Designing a minibinder against a DUF7880 protein

The target is a DUF7880 domain-containing protein from Scenedesmaceae, possibly a single domain of it.

Target sequence: MCKVMYLHHSTVTTPPSGVLPHVLSHGQGIDRYVKRKKLDPLDTYVPLVLEARERLATLDTVFVTAPTVARQLMRSGPFSGLRDNIRALGQYASAPAAEGGSGLPEKDAQQLVSGFFRALEDFDLVLYNAVREAKAAQDKADKANKKKSDSSDEDGDMSEMVAVDPAVGLDKEAAAAKLVVAVEQLDKLIATVPDGVLSRSREVLEKVNKKTAAAAATL

Starting minibinder: SEEALLIILALASQSGVSPEERERLLREVERAMRAGEPGPGEELARRPRAAFPEEVFVWALRDPDMRRWLIRQGRAVLRVRRRRARRAA

The predicted pose of the binder on its target:
Amino acid sequence: MCKVMYLHHSTVTTPPSGVLPHVLSHGQGIDRYVKRKKLDPLDTYVPLVLEARERLATLDTVFVTAPTVARQLMRSGPFSGLRDNIRALGQYASAPAAEGGSGLPEKDAQQLVSGFFRALEDFDLVLYNAVREAKAAQDKADKANKKKSDSSDEDGDMSEMVAVDPAVGLDKEAAAAKLVVAVEQLDKLIATVPDGVLSRSREVLEKVNKKTAAAAATL
Amino acid sequence: SEEALLIILALASQSGVSPEERERLLREVERAMRAGEPGPGEELARRPRAAFPEEVFVWALRDPDMRRWLIRQGRAVLRVRRRRARRAA
């Protein structure tokens, strides 16, 4: 078998004698080989992407009042590995049907992946700006409270602290619009998944959701 | 459990509801914690759900990082409120 470095098949022969893999594979040789061998079946990725899609769609009820919590949710659970999972779906979208893919032109698959990440980053930027603005407003309020306390005569009651609305700087309409775009881009990528894989993956997610909902009811 | 109440406390403190409603919720959570009444006061769980969907609690159950973050926020809220209570006394 030609385990040639430019073919990088999973079939392994002994390495060339006296040569380290890094020396033979300047640049991308080893990285490309490892990447091809490490792609799991599409069934492994799709349930995680579907879960992220579900949670992304529910963020509209969270970010309106609590942008900081929404941003933390986007760093947890199915989002923590999302970049790799989305790229895996993109690779399968352009793979031949014999390899479990959908046969899209590679450029089109890359545009679906990059379109989703761009939309997600645009959404997160609106939330980030809101968090930064809320911090600035709270710092300003804290200074005003300190000045009032320092200059109060004999009615130095500290019980009335002004708490700034955490969403004061949130452009709610921009955030909602960008979230819609992110979900739409993700749905286009999900639409490249073969029906059999998608059906199985939805069943997996449904079972997980049932189990977690039952556990949450005891909280 | 104390961790569940800390999570509720964190969510209540970061809610964008009126300052008066937020303060009322925070006092109720603190009372539940002092009383050791852990029965997940379905009432207490529903109040944060008005500000957050039930899925936030689901994520806290599934994701240890989210759970730890929320618990840290709840503990920080308690420290600030206890310090304020000592000064008011």

All structures and binding outcomes here were predicted by computer, and none was measured.

Round 1. The starting design, the first reference, received Leu11Asp and Arg22Gln. In the binder's first helix, Leu11 had rested against target Val69, while Arg22 in the second had grazed target Ala163, Val164 and Pro166. The variant was a poorer predicted binder and was dropped. Neither new residue held a steady contact, and the binder shifted. A carboxylate is probably a bad neighbour for valine, though the paired changes left the blame uncertain.

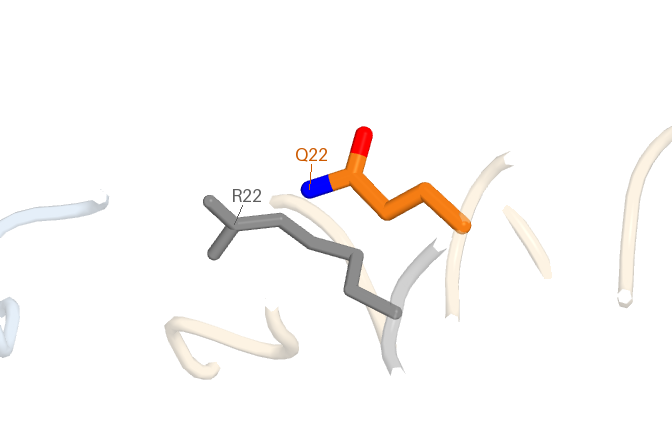
Arg22Gln, with the old binder laid onto the new pose and no target residue near enough to draw; close-ups show old side chains in gray, new ones in orange and target residues in blue. Only one of the repeated predictions is pictured each time, with dashes for its possible hydrogen bonds; some don't hold up in repeat predictions, and the text doesn't count them.

Round 2. Gly41Ala and Ala51Leu both altered the third helix, where Gly41 had no steady target contact and Ala51 brushed target Thr65. Together they gave a better predicted binder, which became the reference. Ala41 stayed off the target and Leu51 still only brushed Thr65, but binder Arg49 gained a hydrogen bond to the backbone of target Ala216, and binder Val58 settled against that same alanine. Alanine and leucine both favor helices, so a firmer scaffold may have helped.

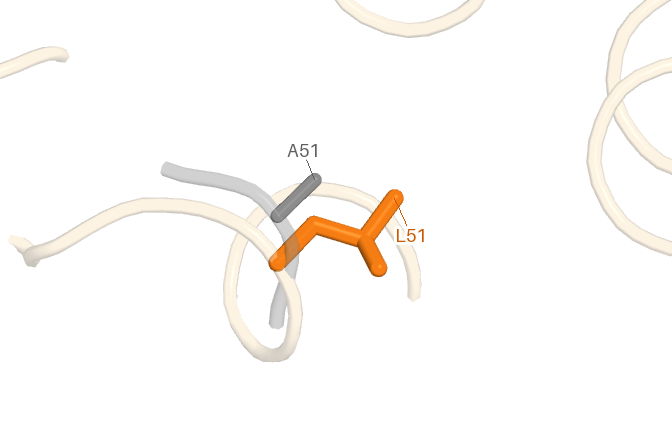
Ala51Leu, with no target residue close enough to be drawn.

Round 3. Arg68Tyr replaced a fifth-helix residue with no lasting target contact. The result was neither a better nor a poorer predicted binder to any clear degree, and the reference stood. Tyrosine found no steady partner either, suggesting that this position mattered little to the interface.

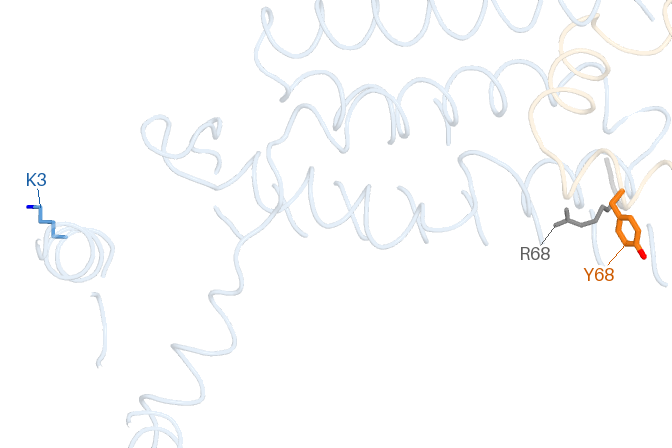
Arg68Tyr, shown with target Lys3.

Round 4. Met66Ala shortened a side chain in the fifth helix that had lain against target Gln72 and Leu73. This made a far poorer predicted binder, and methionine was retained. Ala66 only skimmed target Ser76, the binder moved, and its Arg49, Phe57 and Val58 lost their hold on target Ala216 and Leu219. A methyl group probably could not fill the space beside Leu73, unsettling distant parts of the interface too.

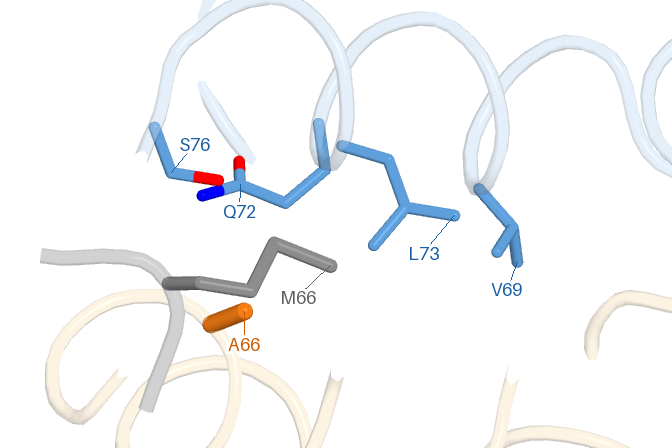
Met66Ala, with target Val69, Gln72, Leu73 and Ser76.

Round 5. Val17Ile added a carbon to a residue in the loop after the first helix, which had no steady contact with the target. A better predicted binder emerged and took over as the reference. Ile17 made no steady contact either, but binder Phe52 now reached target Val69. The benefit was presumably indirect, perhaps through tighter packing within the binder.

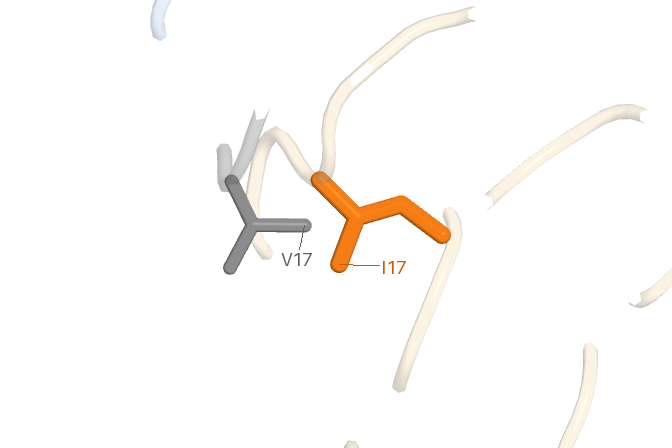
Val17Ile, with the old binder laid onto the new pose and no target residue within drawing range.

Round 6. Leu11Glu, made alone, exchanged the leucine beside target Val69 for an acidic residue. The variant was a much poorer predicted binder and was discarded. It could not be placed on the target with confidence, so its contacts were unknown. Together with the aspartate of round 1, this suggested that position 11 needs a nonpolar side chain, since burying a charge strips away its water without offering a partner.

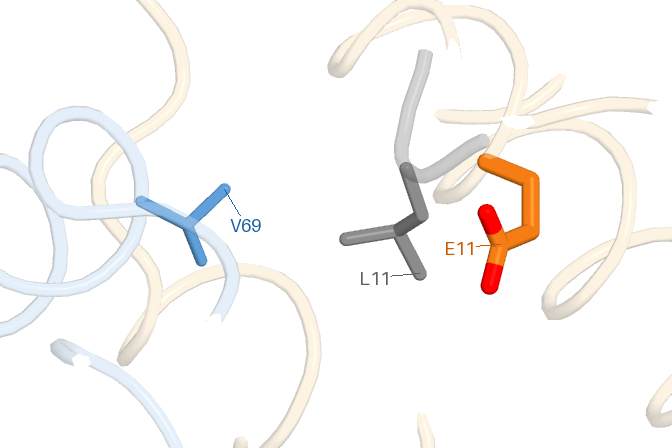
Leu11Glu beside target Val69, with the variant laid onto the earlier design's pose.

Round 7. Ile17Thr was paired with Arg62Asn. Ile17 had no regular target partner, whereas Arg62, in the fourth helix, formed a salt bridge with target Glu51, hydrogen-bonded to Asn209 and Thr212, and leaned on Val208 and Thr212. The pair yielded a poorer predicted binder and was not kept. Asn62 retained only packing against Thr212, Thr17 grazed target Thr65, and the binder shifted. Short, neutral asparagine probably could not replace arginine's reach and charge, although Ile17Thr may also have undone the gain of round 5.

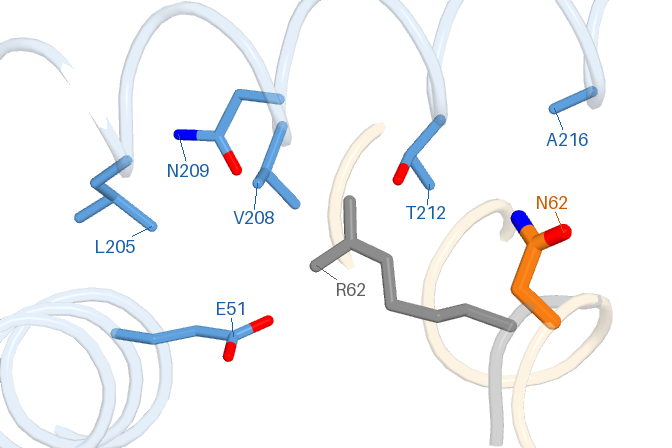
Arg62Asn, with target Glu51, Leu205, Val208, Asn209, Thr212 and Ala216.

Round 8. Phe57Lys changed a fourth-helix residue that lightly touched target Ala216 and Leu219. The design became a far poorer predicted binder, so phenylalanine stayed. Lys57 had no steady contact, and in the shifted complex binder Phe52 lost target Thr65, Ala66 and Val69. Such a light contact hardly explained so large an effect, and the ring may also have supported the binder's own fold.

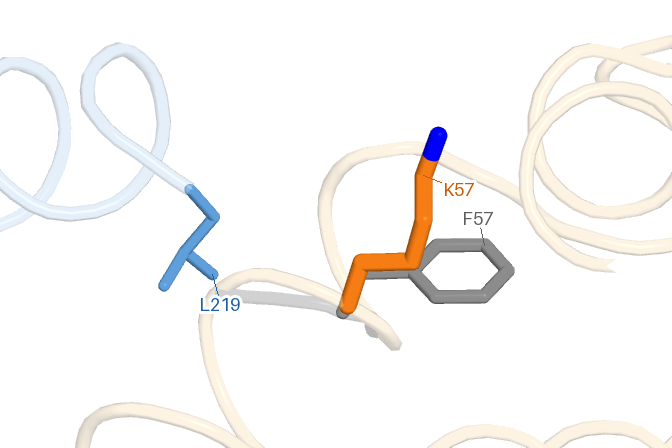
Phe57Lys, shown with target Leu219.

Round 9. Trp59Phe put a smaller ring in the fourth helix, where tryptophan had nestled against target Arg55, Thr58 and Leu73. The outcome was a poorer predicted binder, leaving the reference unchanged. Phe59 touched the same residues, but binder Phe52 lost target Thr65 and Val69. A new backbone hydrogen bond between binder Gly16 and target Thr65, also seen in rounds 7 and 8, did not compensate. Tryptophan's broader ring likely filled the site more completely.

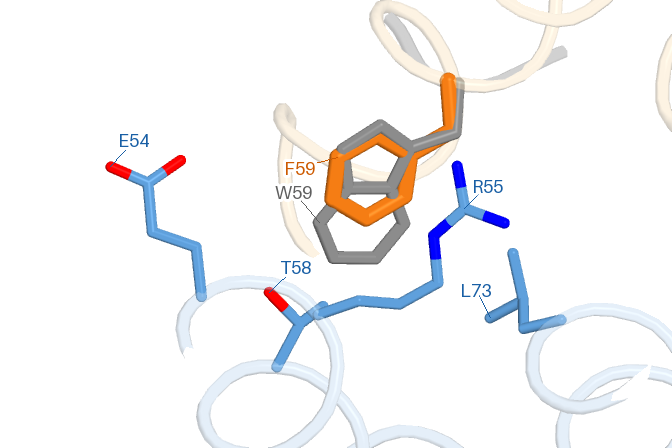
Trp59Phe, with target Glu54, Arg55, Thr58 and Leu73.

Round 10. Arg22Trp and Phe57Trp replaced residues with only glancing contacts, Arg22 with target Ala163 and Phe57 with target Ala216 and Leu219. This variant proved a poorer predicted binder and was set aside. Trp22 lay against target Met161 and Val162, but Trp57 had no steady partner. Binder Phe52 also lost target Thr65, and binder Trp69 lost target Val69. Position 57 may need phenylalanine's particular shape, though the two changes could not be separated.

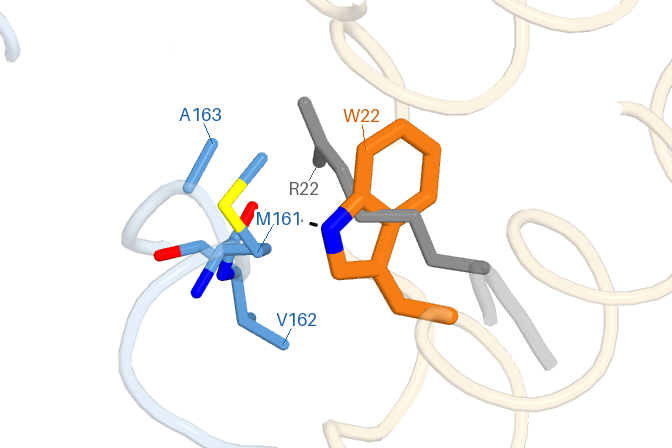
Arg22Trp, with target Met161, Val162 and Ala163.

Round 11. Gln14Arg came with Asp65Glu. Gln14, in the first helix, had rested on target Thr68 and Val69, and Asp65, in the fifth, on target Ser76. A much poorer predicted binder resulted, and neither change was carried forward. Arg14 merely skimmed target Thr65, Ala66, Thr68, Val69 and Pro166, while Glu65 only grazed Ser76. The binder moved, and its Phe52 again lost target Thr65 and Val69. Either longer side chain may have fitted badly where the original had sat snugly.

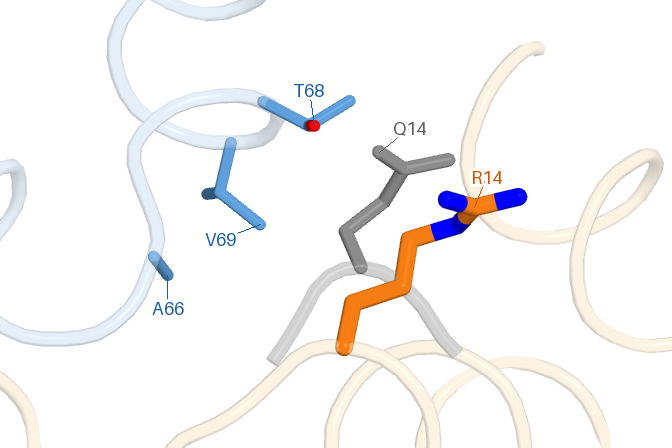
Gln14Arg, with target Ala66, Thr68 and Val69.

Round 12. Trp59Arg returned to the tryptophan that contacted target Arg55, Thr58 and Leu73. The variant was a far poorer predicted binder and was rejected. Arg59 still touched Leu73 but brought its positive charge close to Arg55. Binder Glu55 gained a salt bridge with target Arg55, while binder Arg62 lost its hydrogen bond to target Asn209. Losing the ring and adding repulsion would plausibly explain why arginine fared worse than phenylalanine.

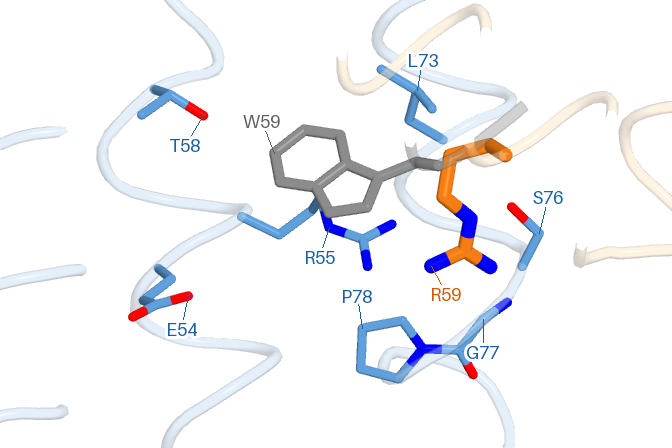
Trp59Arg, with target residues including Arg55, Thr58, Leu73 and Ser76.

Round 13. Pro19Met and Glu42Leu altered the second and third helices. Pro19 had faintly contacted target Met161 and Ala163, and Glu42 target Leu219. The combination was a much poorer predicted binder and went no further. Met19 sat against Ala163 and Leu42 had no steady contact, while binder Phe52 and Pro53 lost target Thr65 and Thr58, respectively. Proline often suits the start of a helix, so its removal may have disturbed the scaffold, but Glu42Leu could also have been responsible.

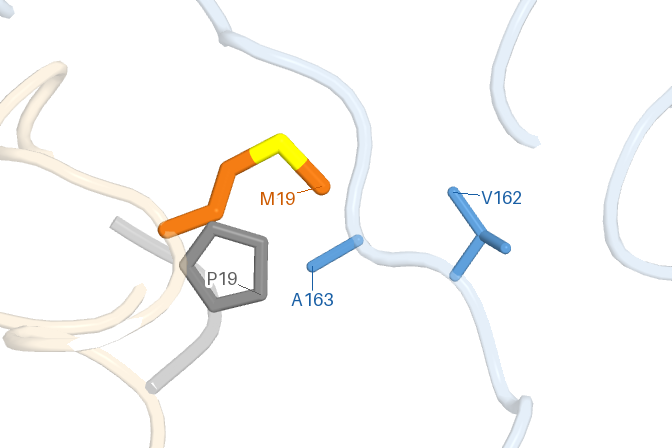
Pro19Met near target Val162 and Ala163, with the old binder laid onto the new pose.

Round 14. Ser15Met accompanied Pro19Ile. Ser15, at the end of the first helix, had brushed target Thr65, Ala66 and Pro166, and Pro19 had brushed target Met161 and Ala163. These changes produced a far poorer predicted binder, and the reference held. Met15 still only grazed Thr65 and Pro166, and Ile19 rested on Ala163, but binder Pro53 and Trp59 both lost target Thr58. As in round 13, proline may have mattered for local shape, though it was never replaced alone.

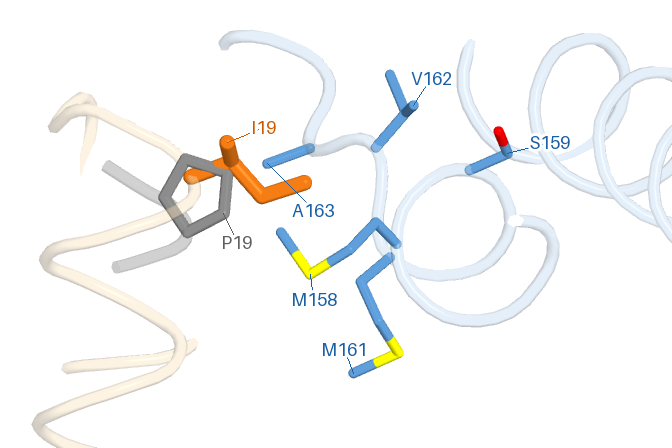
Pro19Ile, with target Met158, Ser159, Met161, Val162 and Ala163.

Round 15. Ile8Leu was combined with Met66Phe. Ile8, in the first helix, had no steady target contact, while Met66 lay against target Gln72 and Leu73. The variant was a better predicted binder and became the reference. Leu8 stayed off the target, but Phe66 kept methionine's partners and added target Val69. Binder Leu51 and Glu55 also closed onto target Thr65 and Thr58, respectively. A ring covering more nonpolar surface would fit the lesson of Met66Ala, although Ile8Leu may have contributed from within the binder.

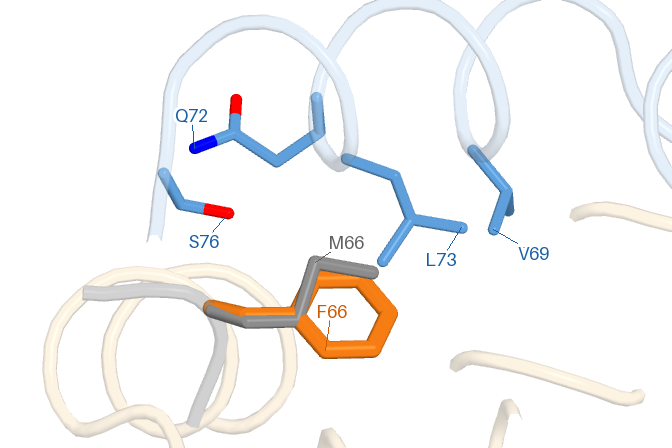
Met66Phe, with target Val69, Gln72, Leu73 and Ser76.

Round 16. Gln14Asn and Ser15Pro changed adjacent residues, of which Gln14 had rested on target Val69 and Ser15 had grazed target Thr65 and Pro166. The design came out a poorer predicted binder and was dropped. Asn14 hydrogen-bonded to the Thr65 backbone, and Pro15 met target Asp165. However, the binder shifted, its Pro19 leaving target Met161 and its Phe52 leaving target Thr65. The shorter amide's loss of Val69, or proline's distortion of the helix end, may have outweighed the new contacts.

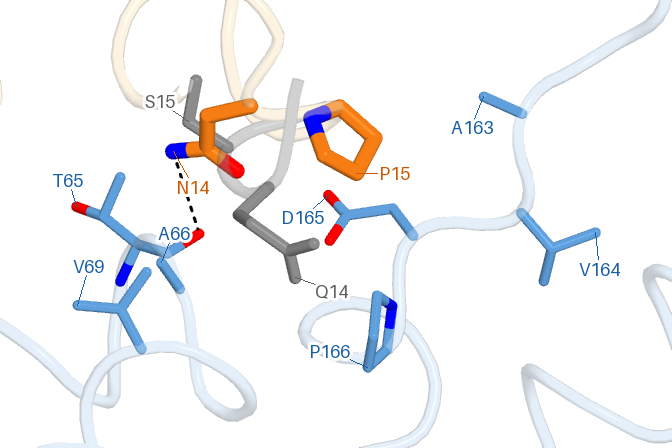
Gln14Asn and Ser15Pro, with target residues including Thr65, Ala66, Val69, Asp165 and Pro166.

Round 17. Trp59Arg was joined by Arg62Lys. Trp59 had contacted target Arg55, Thr58 and Leu73, and Arg62 had linked target Glu51, Val208, Asn209 and Thr212. The result was a far poorer predicted binder, and both changes were discarded. Arg59 touched Leu73 and hydrogen-bonded to target Ser76 but again sat near the like charge of Arg55. Lys62 held no steady contact, suggesting that charge alone could not replace arginine's branched hydrogen-bonding group. Trp59Arg had been very costly by itself, so lysine's share was unclear.

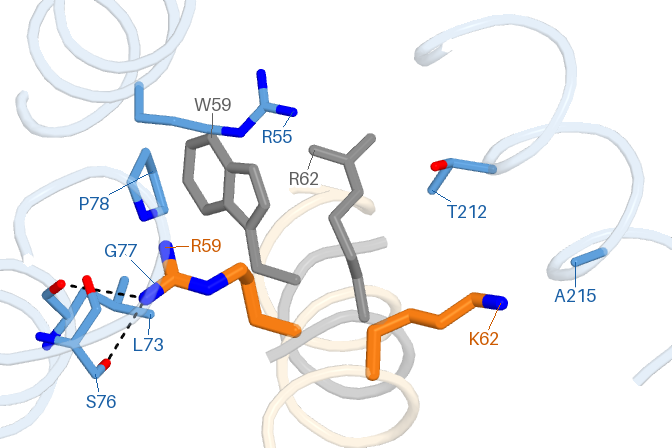
Trp59Arg and Arg62Lys, with target residues including Arg55, Leu73, Ser76, Thr212 and Ala215.

The best design was the reference from round 15, carrying Ile8Leu, Val17Ile, Gly41Ala, Ala51Leu and Met66Phe. It was a far better predicted binder than the starting design, and its interface was modelled with confidence.

Final sequence: SEEALLILLALASQSGISPEERERLLREVERAMRAGEPGPAEELARRPRALFPEEVFVWALRDPDFRRWLIRQGRAVLRVRRRRARRAA

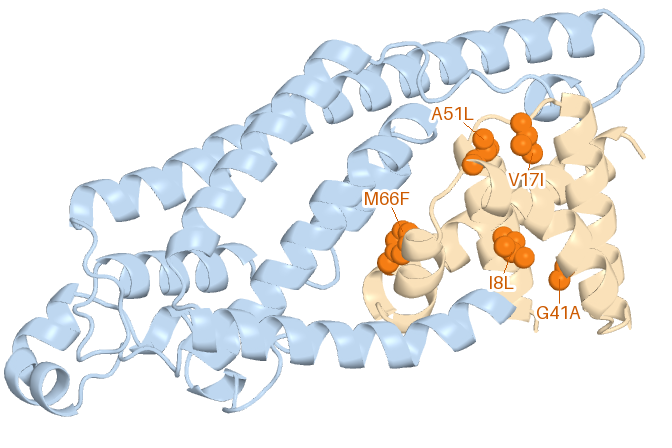
The final complex, with the target in pale blue, the binder in pale orange and side chains that differ from the start as orange spheres.

Against this target, the predictions favored large nonpolar side chains on the helical surface running from Arg55 to Leu73. On the binder, that meant tryptophan at 59 against target Arg55, Thr58 and Leu73, and methionine or phenylalanine at 66 against target Gln72 and Leu73. Binder Phe52 and Trp69 completed this cover around target Val69. Neither was changed, but Phe52 lost contacts in many of the poorer predicted binders.

The predictions also favored arginine at binder position 62, spanning target Glu51, Asn209 and Thr212, although it was only replaced alongside other changes. Binder Arg49, Phe57, Val58 and Leu61 held the target's C-terminal end around Ala216 and Leu219. Conservative changes away from the interface, such as Val17Ile, could help as well.

The predictions disfavored acids at binder position 11, a small residue at 66, lysine at 57, and a smaller ring or positive charge at 59. Less certainly, they favored keeping binder Gln14, Ser15 and Pro19. New contacts with the target's stretch from Met161 to Asp165 did not rescue variants that loosened the central packing.